User: The target is a peptidyl-prolyl cis-trans isomerase from an unclassified Roseivirga, and the binder is an 82-residue minibinder.

Target: MKKLIFLAVIALVCSCNNSDEEPYDPVAQLQIDLGLIDAHLSDNGQTVQIHPSGIRYSVNNTGNGDFPINGDSVTTQYDIYTLSGRLIDTTNEDLARANGIYSASRSYGPFKYLLGTGTVIEGYEIGTSLLNVGAEGTFYVPSTLAYRNTPAFGLERNEILRIRIDVLEIF

Starting binder: DEEEVVEEIDEDGNRIFYVIRREEDEDGDIYYVVDIYVATPDDPEPVPMGTYVFDEDLNFIQQIFGYNADDELKDFLRDLLQ

Modelled complex:
Amino acid sequence: MKKLIFLAVIALVCSCNNSDEEPYDPVAQLQIDLGLIDAHLSDNGQTVQIHPSGIRYSVNNTGNGDFPINGDSVTTQYDIYTLSGRLIDTTNEDLARANGIYSASRSYGPFKYLLGTGTVIEGYEIGTSLLNVGAEGTFYVPSTLAYRNTPAFGLERNEILRIRIDVLEIF
Amino acid sequence: DEEEVVEEIDEDGNRIFYVIRREEDEDGDIYYVVDIYVATPDDPEPVPMGTYVFDEDLNFIQQIFGYNADDELKDFLRDLLQ
Repeated sequence: MKKLIFLAVIALVCSCNNSDEEPYDPVAQLQIDLGLIDAHLSDNGQTVQIHPSGIRYSVNNTGNGDFPINGDSVTTQYDIYTLSGRLIDTTNEDLARANGIYSASRSYGPFKYLLGTGTVIEGYEIGTSLLNVGAEGTFYVPSTLAYRNTPAFGLERNEILRIRIDVLEIF
Repeated sequence: DEEEVVEEIDEDGNRIFYVIRREEDEDGDIYYVVDIYVATPDDPEPVPMGTYVFDEDLNFIQQIFGYNADDELKDFLRDLLQ
């Protein structure tokens, strides 16, 4: 079933101008985000590893199995916060309730996905690949590897994320 | 199952892609799964925004990764699936 969606254009009197928008510059944004992440880590006295993508991370527990690679189906658990500490999403029902984002119609629990398909943000895929089975890590993800400059669905542009990931199983 | 892709442009010029598929579990129960992607006017790379699951009666039953759907989004997705 195909649905064609037409352009919905709303002329805003004083603030909309298509010619005023600058192209997104992910290289420049990455440097801004890394500066903010590093300031946050320094302010909290945190020591982390640095991945070539720019993600700062720590492995809280090491596992004892293989690391996921592209093409693997991987079962994970996660908590996703903004850098400032607002919970955005979690697989943990109790955490969702405690942070005011609980949804009665949602099933909470382990999340399975096919690594390398782009169905989740790139920073989550990178973070997953840095953990072997049984491992847990915390990842500071620049906005360029997360939701980028997207202002849709209640997101702020250029949101930096702190993501906790457990890897439970590889298929 | 074949995927259906619906594209929308919102009032700010963002391109919103709804990738819809019908799935059947091992018990024969039918689900509709919607993956949402957004590209902005200044960034043409689509960003995955989340996956939203409805039962065959179009009740919202699950979000799999992404920002929690408010009632407006749930209603829109339900209408899209009809």

What is the site like?

Advisor: The target offers a hydrophobic patch, including Tyr78, Phe111, Val120, Tyr147 and Phe153, and polar loop residues such as Ser105, Arg106, Ser107 and Arg148. Every structure and outcome here is computed, with nothing measured in a lab.

User: Does F60Q make a better or a worse binder?

Advisor: Neither; it is predicted to stay comparable. The binder's loop residue Phe60 rests against target Ser105, while glutamine only grazes it. That contact seems dispensable, and the starting binder remains the working design.

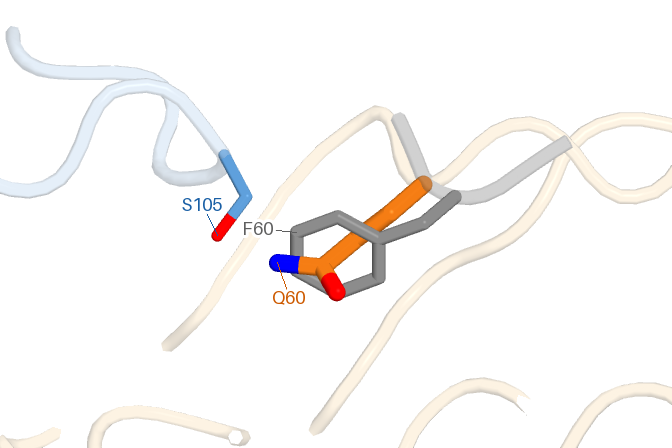
F60Q near target Ser105, with the old binder overlaid on the new pose, the old side chain gray, the new orange and target residues blue. The close-ups each come from a single predicted structure, whose polar contacts are dashed; some don't hold up in repeat predictions, and the text doesn't count them.

User: Verdict on I61Y?

Advisor: Neutral in the prediction, so it is not kept. The binder's Ile61, on strand 5, only brushes target Ser105 and Ser107, and tyrosine finds no lasting partner.

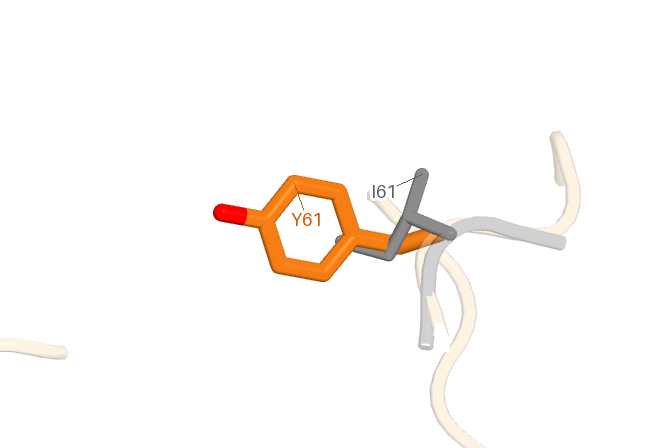
I61Y with the old binder overlaid on the new pose and no target residue close enough to draw.

User: Tell me what E4Q does to affinity.

Advisor: It leaves predicted affinity about unchanged and is set aside. Binder position 4, on strand 1, makes no sustained target contact with or without its charge.

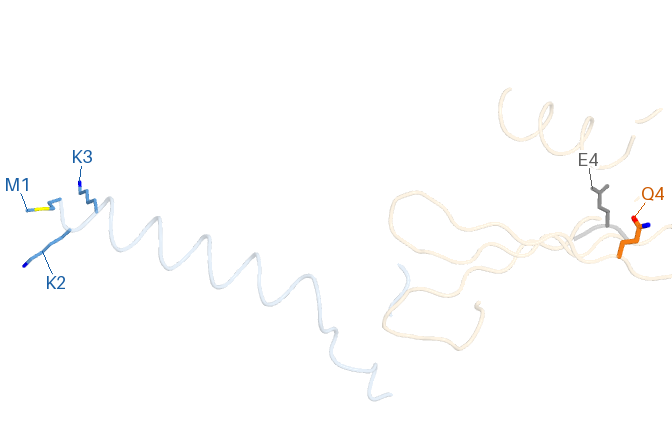
E4Q with target Met1, Lys2 and Lys3.

User: Is the binder better or worse with M49K?

Advisor: Worse, by prediction. The binder's Met49, on strand 4, lies against target Tyr147, Thr150 and Phe153. Lysine keeps Tyr147 and hydrogen-bonds to Thr150, but loses Phe153. A charged tip probably suits this aromatic surroundings poorly, and methionine stays.

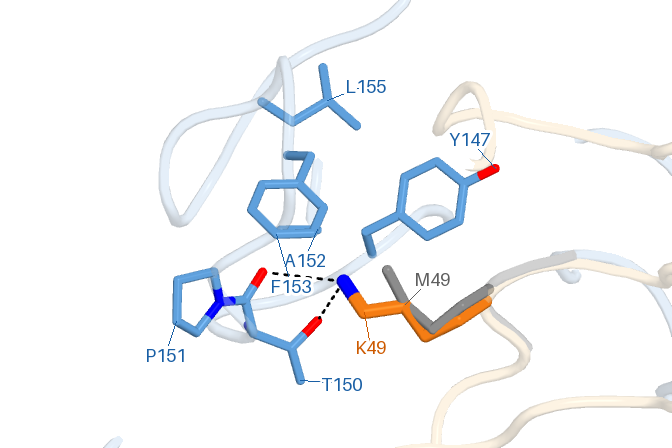
M49K with target Tyr147, Thr150 and Phe153.

User: Verdict on F60N+L81M+Q82N?

Advisor: Predicted neutral, and not adopted. Like glutamine, the binder's Asn60 scarcely reaches target Ser105. Positions 81 and 82, at the binder's C-terminus, have no stable target contact before or after.

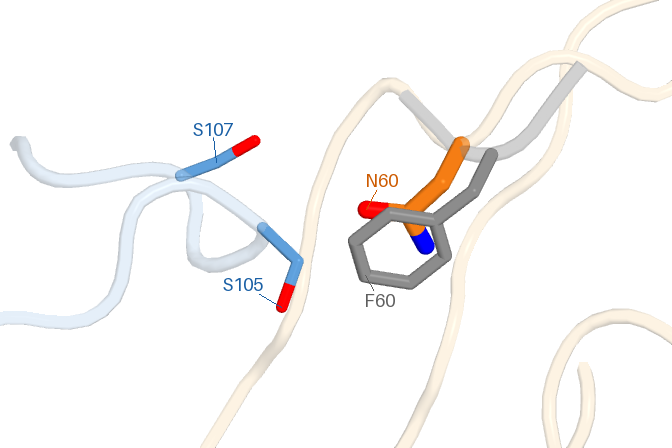
F60N near target Ser105 and Ser107, with the old binder overlaid on the new pose.

User: What does E8M+V47T+G66E do to affinity?

Advisor: It lowers predicted affinity and is dropped. The binder's Val47 touches target Tyr147 and Arg148, while the more polar threonine keeps only Tyr147. Binder Gly66 makes a backbone hydrogen bond to target Asp89, which is lost with glutamate, an acid placed near an acid. Binder position 8 makes no lasting contact. Either loss could matter, but the changes come together.

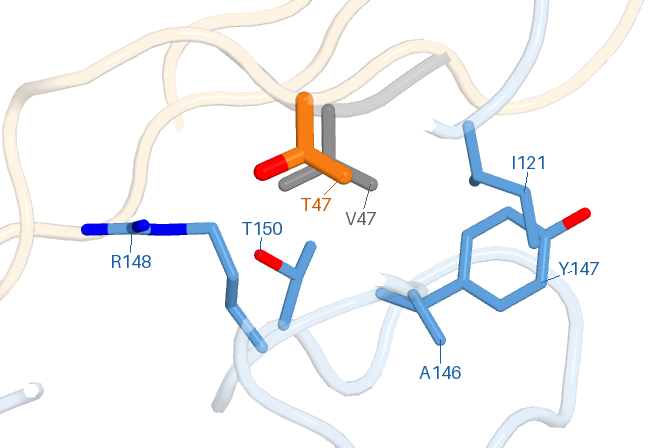
V47T with target Tyr147, Arg148 and Thr150.

User: Does Y37Q+I64F+Y67L make a better or a worse binder?

Advisor: A better one, as predicted, and this becomes the working design. At binder position 37, glutamine hydrogen-bonds to the backbone of target Gly118, which tyrosine only skimmed. On binder strand 5, Ile64 touched target Phe111, while the broader Phe64 also reaches Tyr78, Thr91 and Pro110. Binder Leu67 keeps target Phe153 but gives up Ile88 and Leu155. The pose shifts, and binder Ile61 and Gln62 gain hydrogen bonds to target Ser107. This design alone cannot divide the credit.

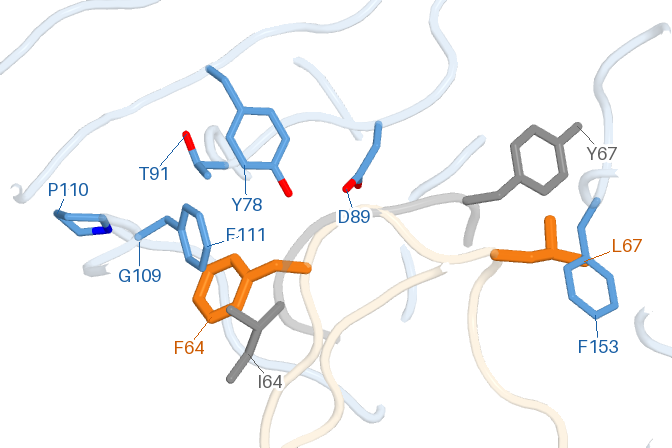
I64F and Y67L with target Tyr78, Thr91, Pro110, Phe111 and Phe153.

User: Verdict on F64A?

Advisor: Predicted detrimental, so Phe64 stays. The binder's alanine still touches target Tyr78 and Phe111 but loses Thr91 and Pro110, and some neighboring hydrogen bonds to target Ser107 disappear. The ring may both fill space and hold its strand in place.

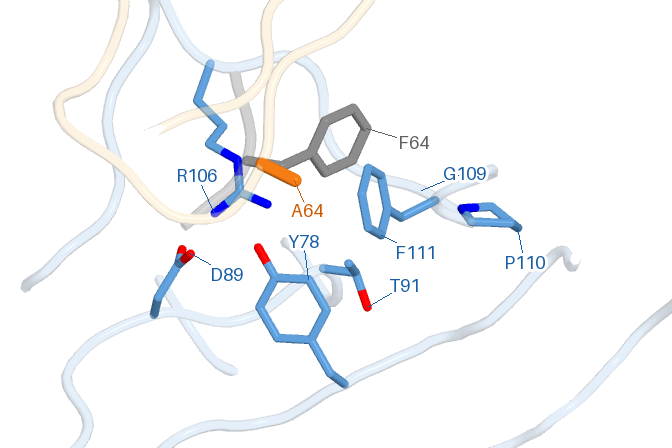
F64A with target Tyr78, Thr91, Pro110 and Phe111.

User: Tell me what E8D+F64L+F76L does to affinity.

Advisor: It lowers it in the prediction, and the set is discarded. Binder Leu64 retains only target Phe111, and the bonds from binder Ile61 to target Ser107 vanish. In the binder's helix, Leu76 loses the contact Phe76 had with target Ile5, while position 8 still has no partner. Leucine may be a poor substitute for the ring at 64, though it is not isolated here.

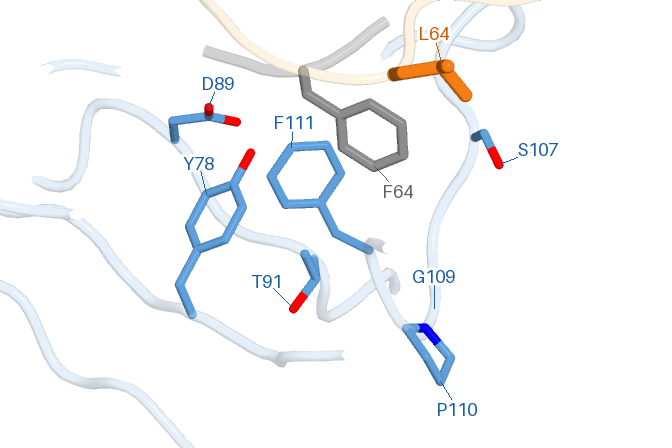
F64L with target Tyr78, Thr91, Pro110 and Phe111.

User: Better or worse with F64N?

Advisor: A worse binder is predicted, and the working design stands. The binder's small, polar Asn64 touches only target Phe111, and binder Ile61 again loses its bonds to target Ser107. Together with alanine, this suggests the position needs a large hydrophobic surface.

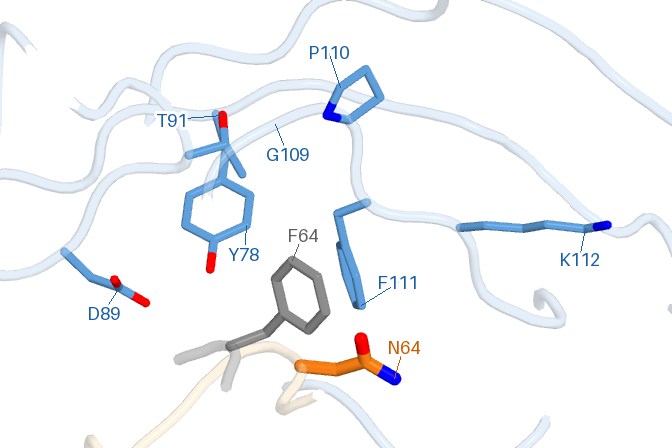
F64N with target Tyr78, Thr91, Pro110 and Phe111.

User: Verdict on E8Y?

Advisor: Computed as neutral, and not kept. Even a large ring at binder position 8 finds no steady hold on the target. A salt bridge appears between binder Glu45 and target Arg148, without evident benefit.

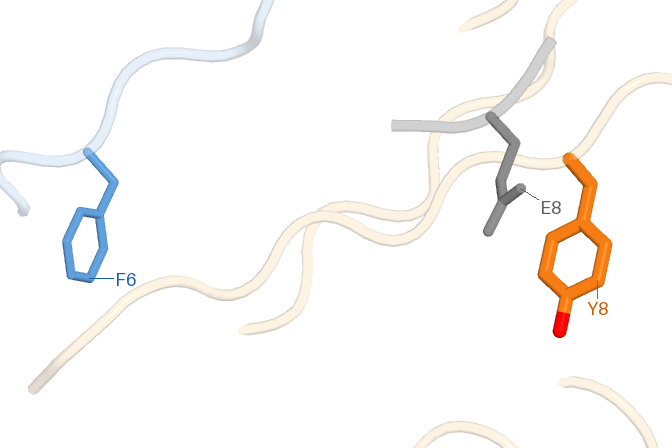
E8Y with target Phe6.

User: What does F64A+F65I+K74A do to affinity?

Advisor: It lowers predicted affinity sharply and is rejected. Binder Ala64 again loses target Thr91 and Pro110. The binder's loop residue Phe65 nestles among target Tyr78, Ile80, Phe111, Val120 and Tyr124; isoleucine keeps the backbone hydrogen bonds but misses Ile80. Binder Ala74 cannot make lysine's hydrogen bond to target Ser105. The drop exceeds that of F64A alone, suggesting a further cost from one or both added changes.

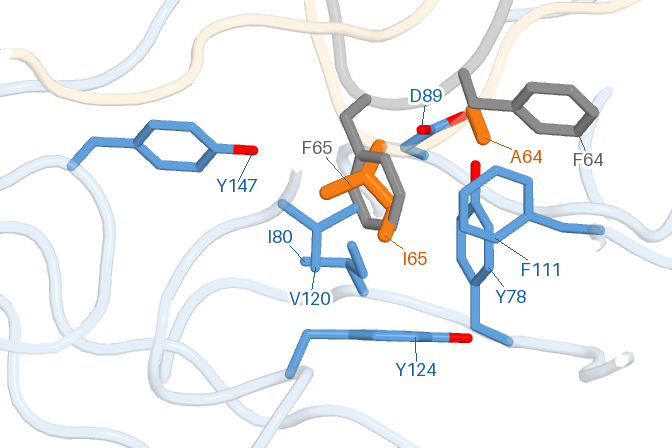
F65I and F64A with target Tyr78, Ile80, Phe111, Val120 and Tyr124.

User: Does Q62L make a better or a worse binder?

Advisor: Worse, in the prediction, so glutamine stays. On strand 5, the binder's Gln62 hydrogen-bonds to both the backbone and side chain of target Ser107. Leucine can only lean against that serine, so this loop appears to prefer a polar partner.

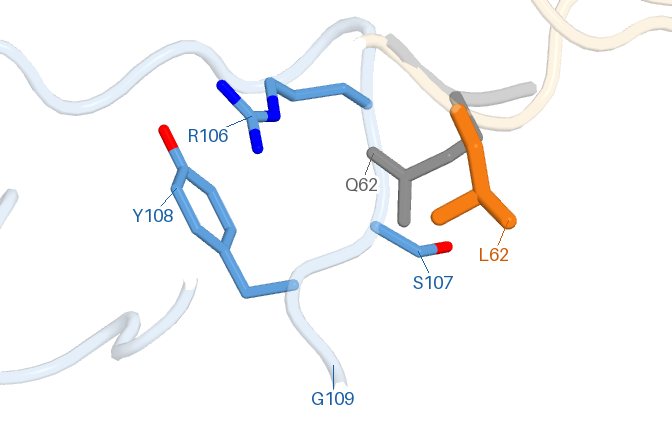
Q62L with target Arg106, Ser107 and Gly109.

User: Verdict on Q63D?

Advisor: Predicted beneficial, and it joins the working design. The binder's Gln63 lies against target Arg106 and bonds to it through the backbone. Aspartate keeps that bond and adds a salt bridge. The charge pairing plausibly outweighs the nearby negative charge of target Asp89 and the hydrogen bonds to target Ser105 and Ser107 lost as the pose shifts.

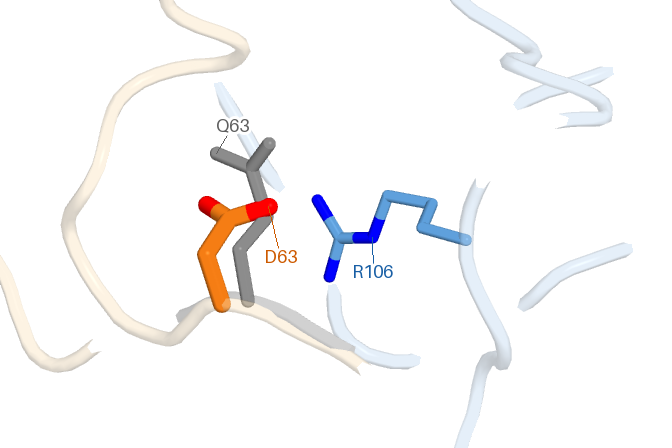
Q63D with target Arg106.

User: Tell me what E3V does to affinity.

Advisor: It raises predicted affinity and is carried forward. Binder position 3, on strand 1, has no persistent target contact either way, so contacts do not explain the gain. Valine favors strands and might steady the binder's fold.

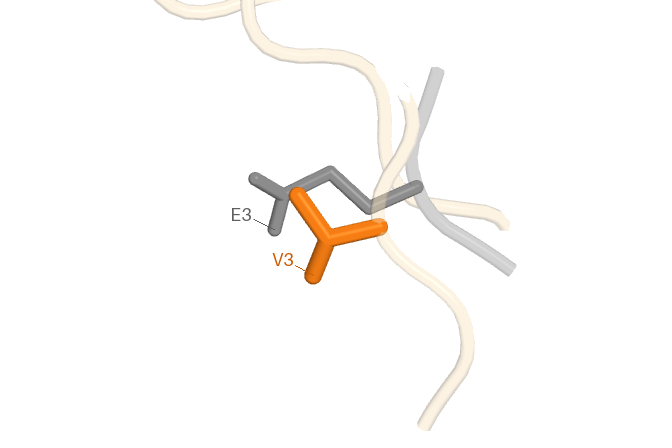
E3V, with no target residue close enough to draw.

User: Is the binder better or worse with D35T?

Advisor: Better, as modelled, and the change is kept. On binder strand 3, both aspartate and threonine sit against target Thr119. Elsewhere, binder Arg21 gains contact with target Thr117, and binder Glu26 meets target Phe171 and forms a salt bridge with Lys112. An uncharged, strand-favoring residue may let this face settle against the target.

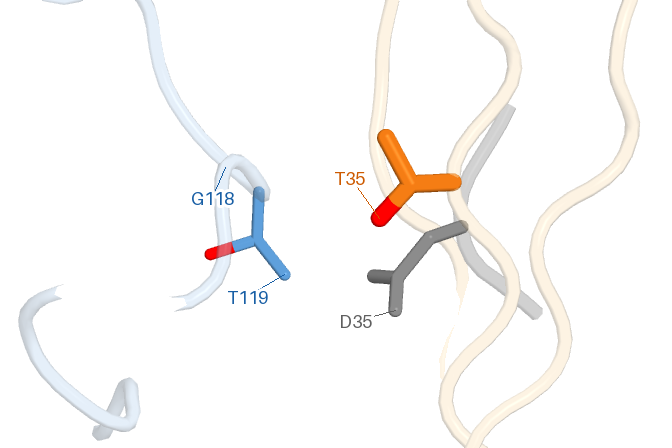
D35T with target Gly118 and Thr119.

User: Which design is best overall?

Advisor: The one carrying E3V+D35T+Y37Q+Q63D+I64F+Y67L. It is predicted to be far better than the start, with a confidently modelled interface.

Final binder: DEVEVVEEIDEDGNRIFYVIRREEDEDGDIYYVVTIQVATPDDPEPVPMGTYVFDEDLNFIQDFFGLNADDELKDFLRDLLQ

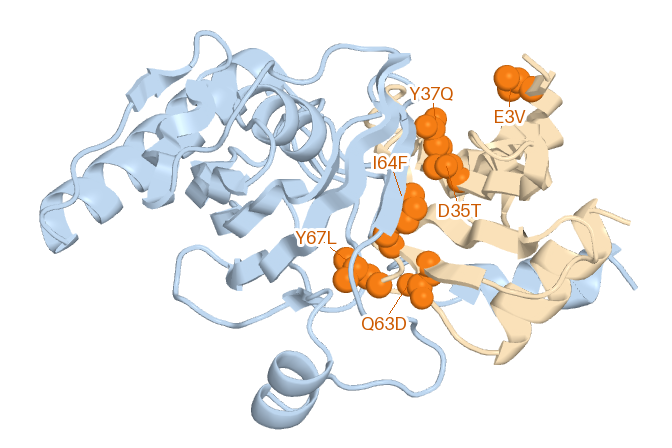
The final complex, with the target pale blue, the binder pale orange and side chains that differ from the start as orange spheres.

User: What does this target want from a binder?

Advisor: The predictions favor an aromatic center at binder positions 64 and 65. In the final model, Phe64 lies against target Phe111, Tyr113, Thr119 and Val120, a shift from its earlier partners. Phe65 sits among target Tyr78, Ile80, Val120, Ile121 and Tyr124, though it is never changed alone. Binder Val47 and Met49 supply nonpolar cover for target Tyr147.

Around that center, the predictions favor a hydrogen-bonding side chain at binder position 62, an acid at 63 facing target Arg106, and threonine at 35 against target Thr119. Valine at binder position 3 helps without a visible contact, while Gln37 and Leu67 are supported only as part of a group.

They disfavor a small or polar residue at binder position 64, lysine at 49 and leucine at 62, and, less certainly, V47T and G66E. The single changes tried at binder positions 4, 8, 60 and 61 make little predicted difference.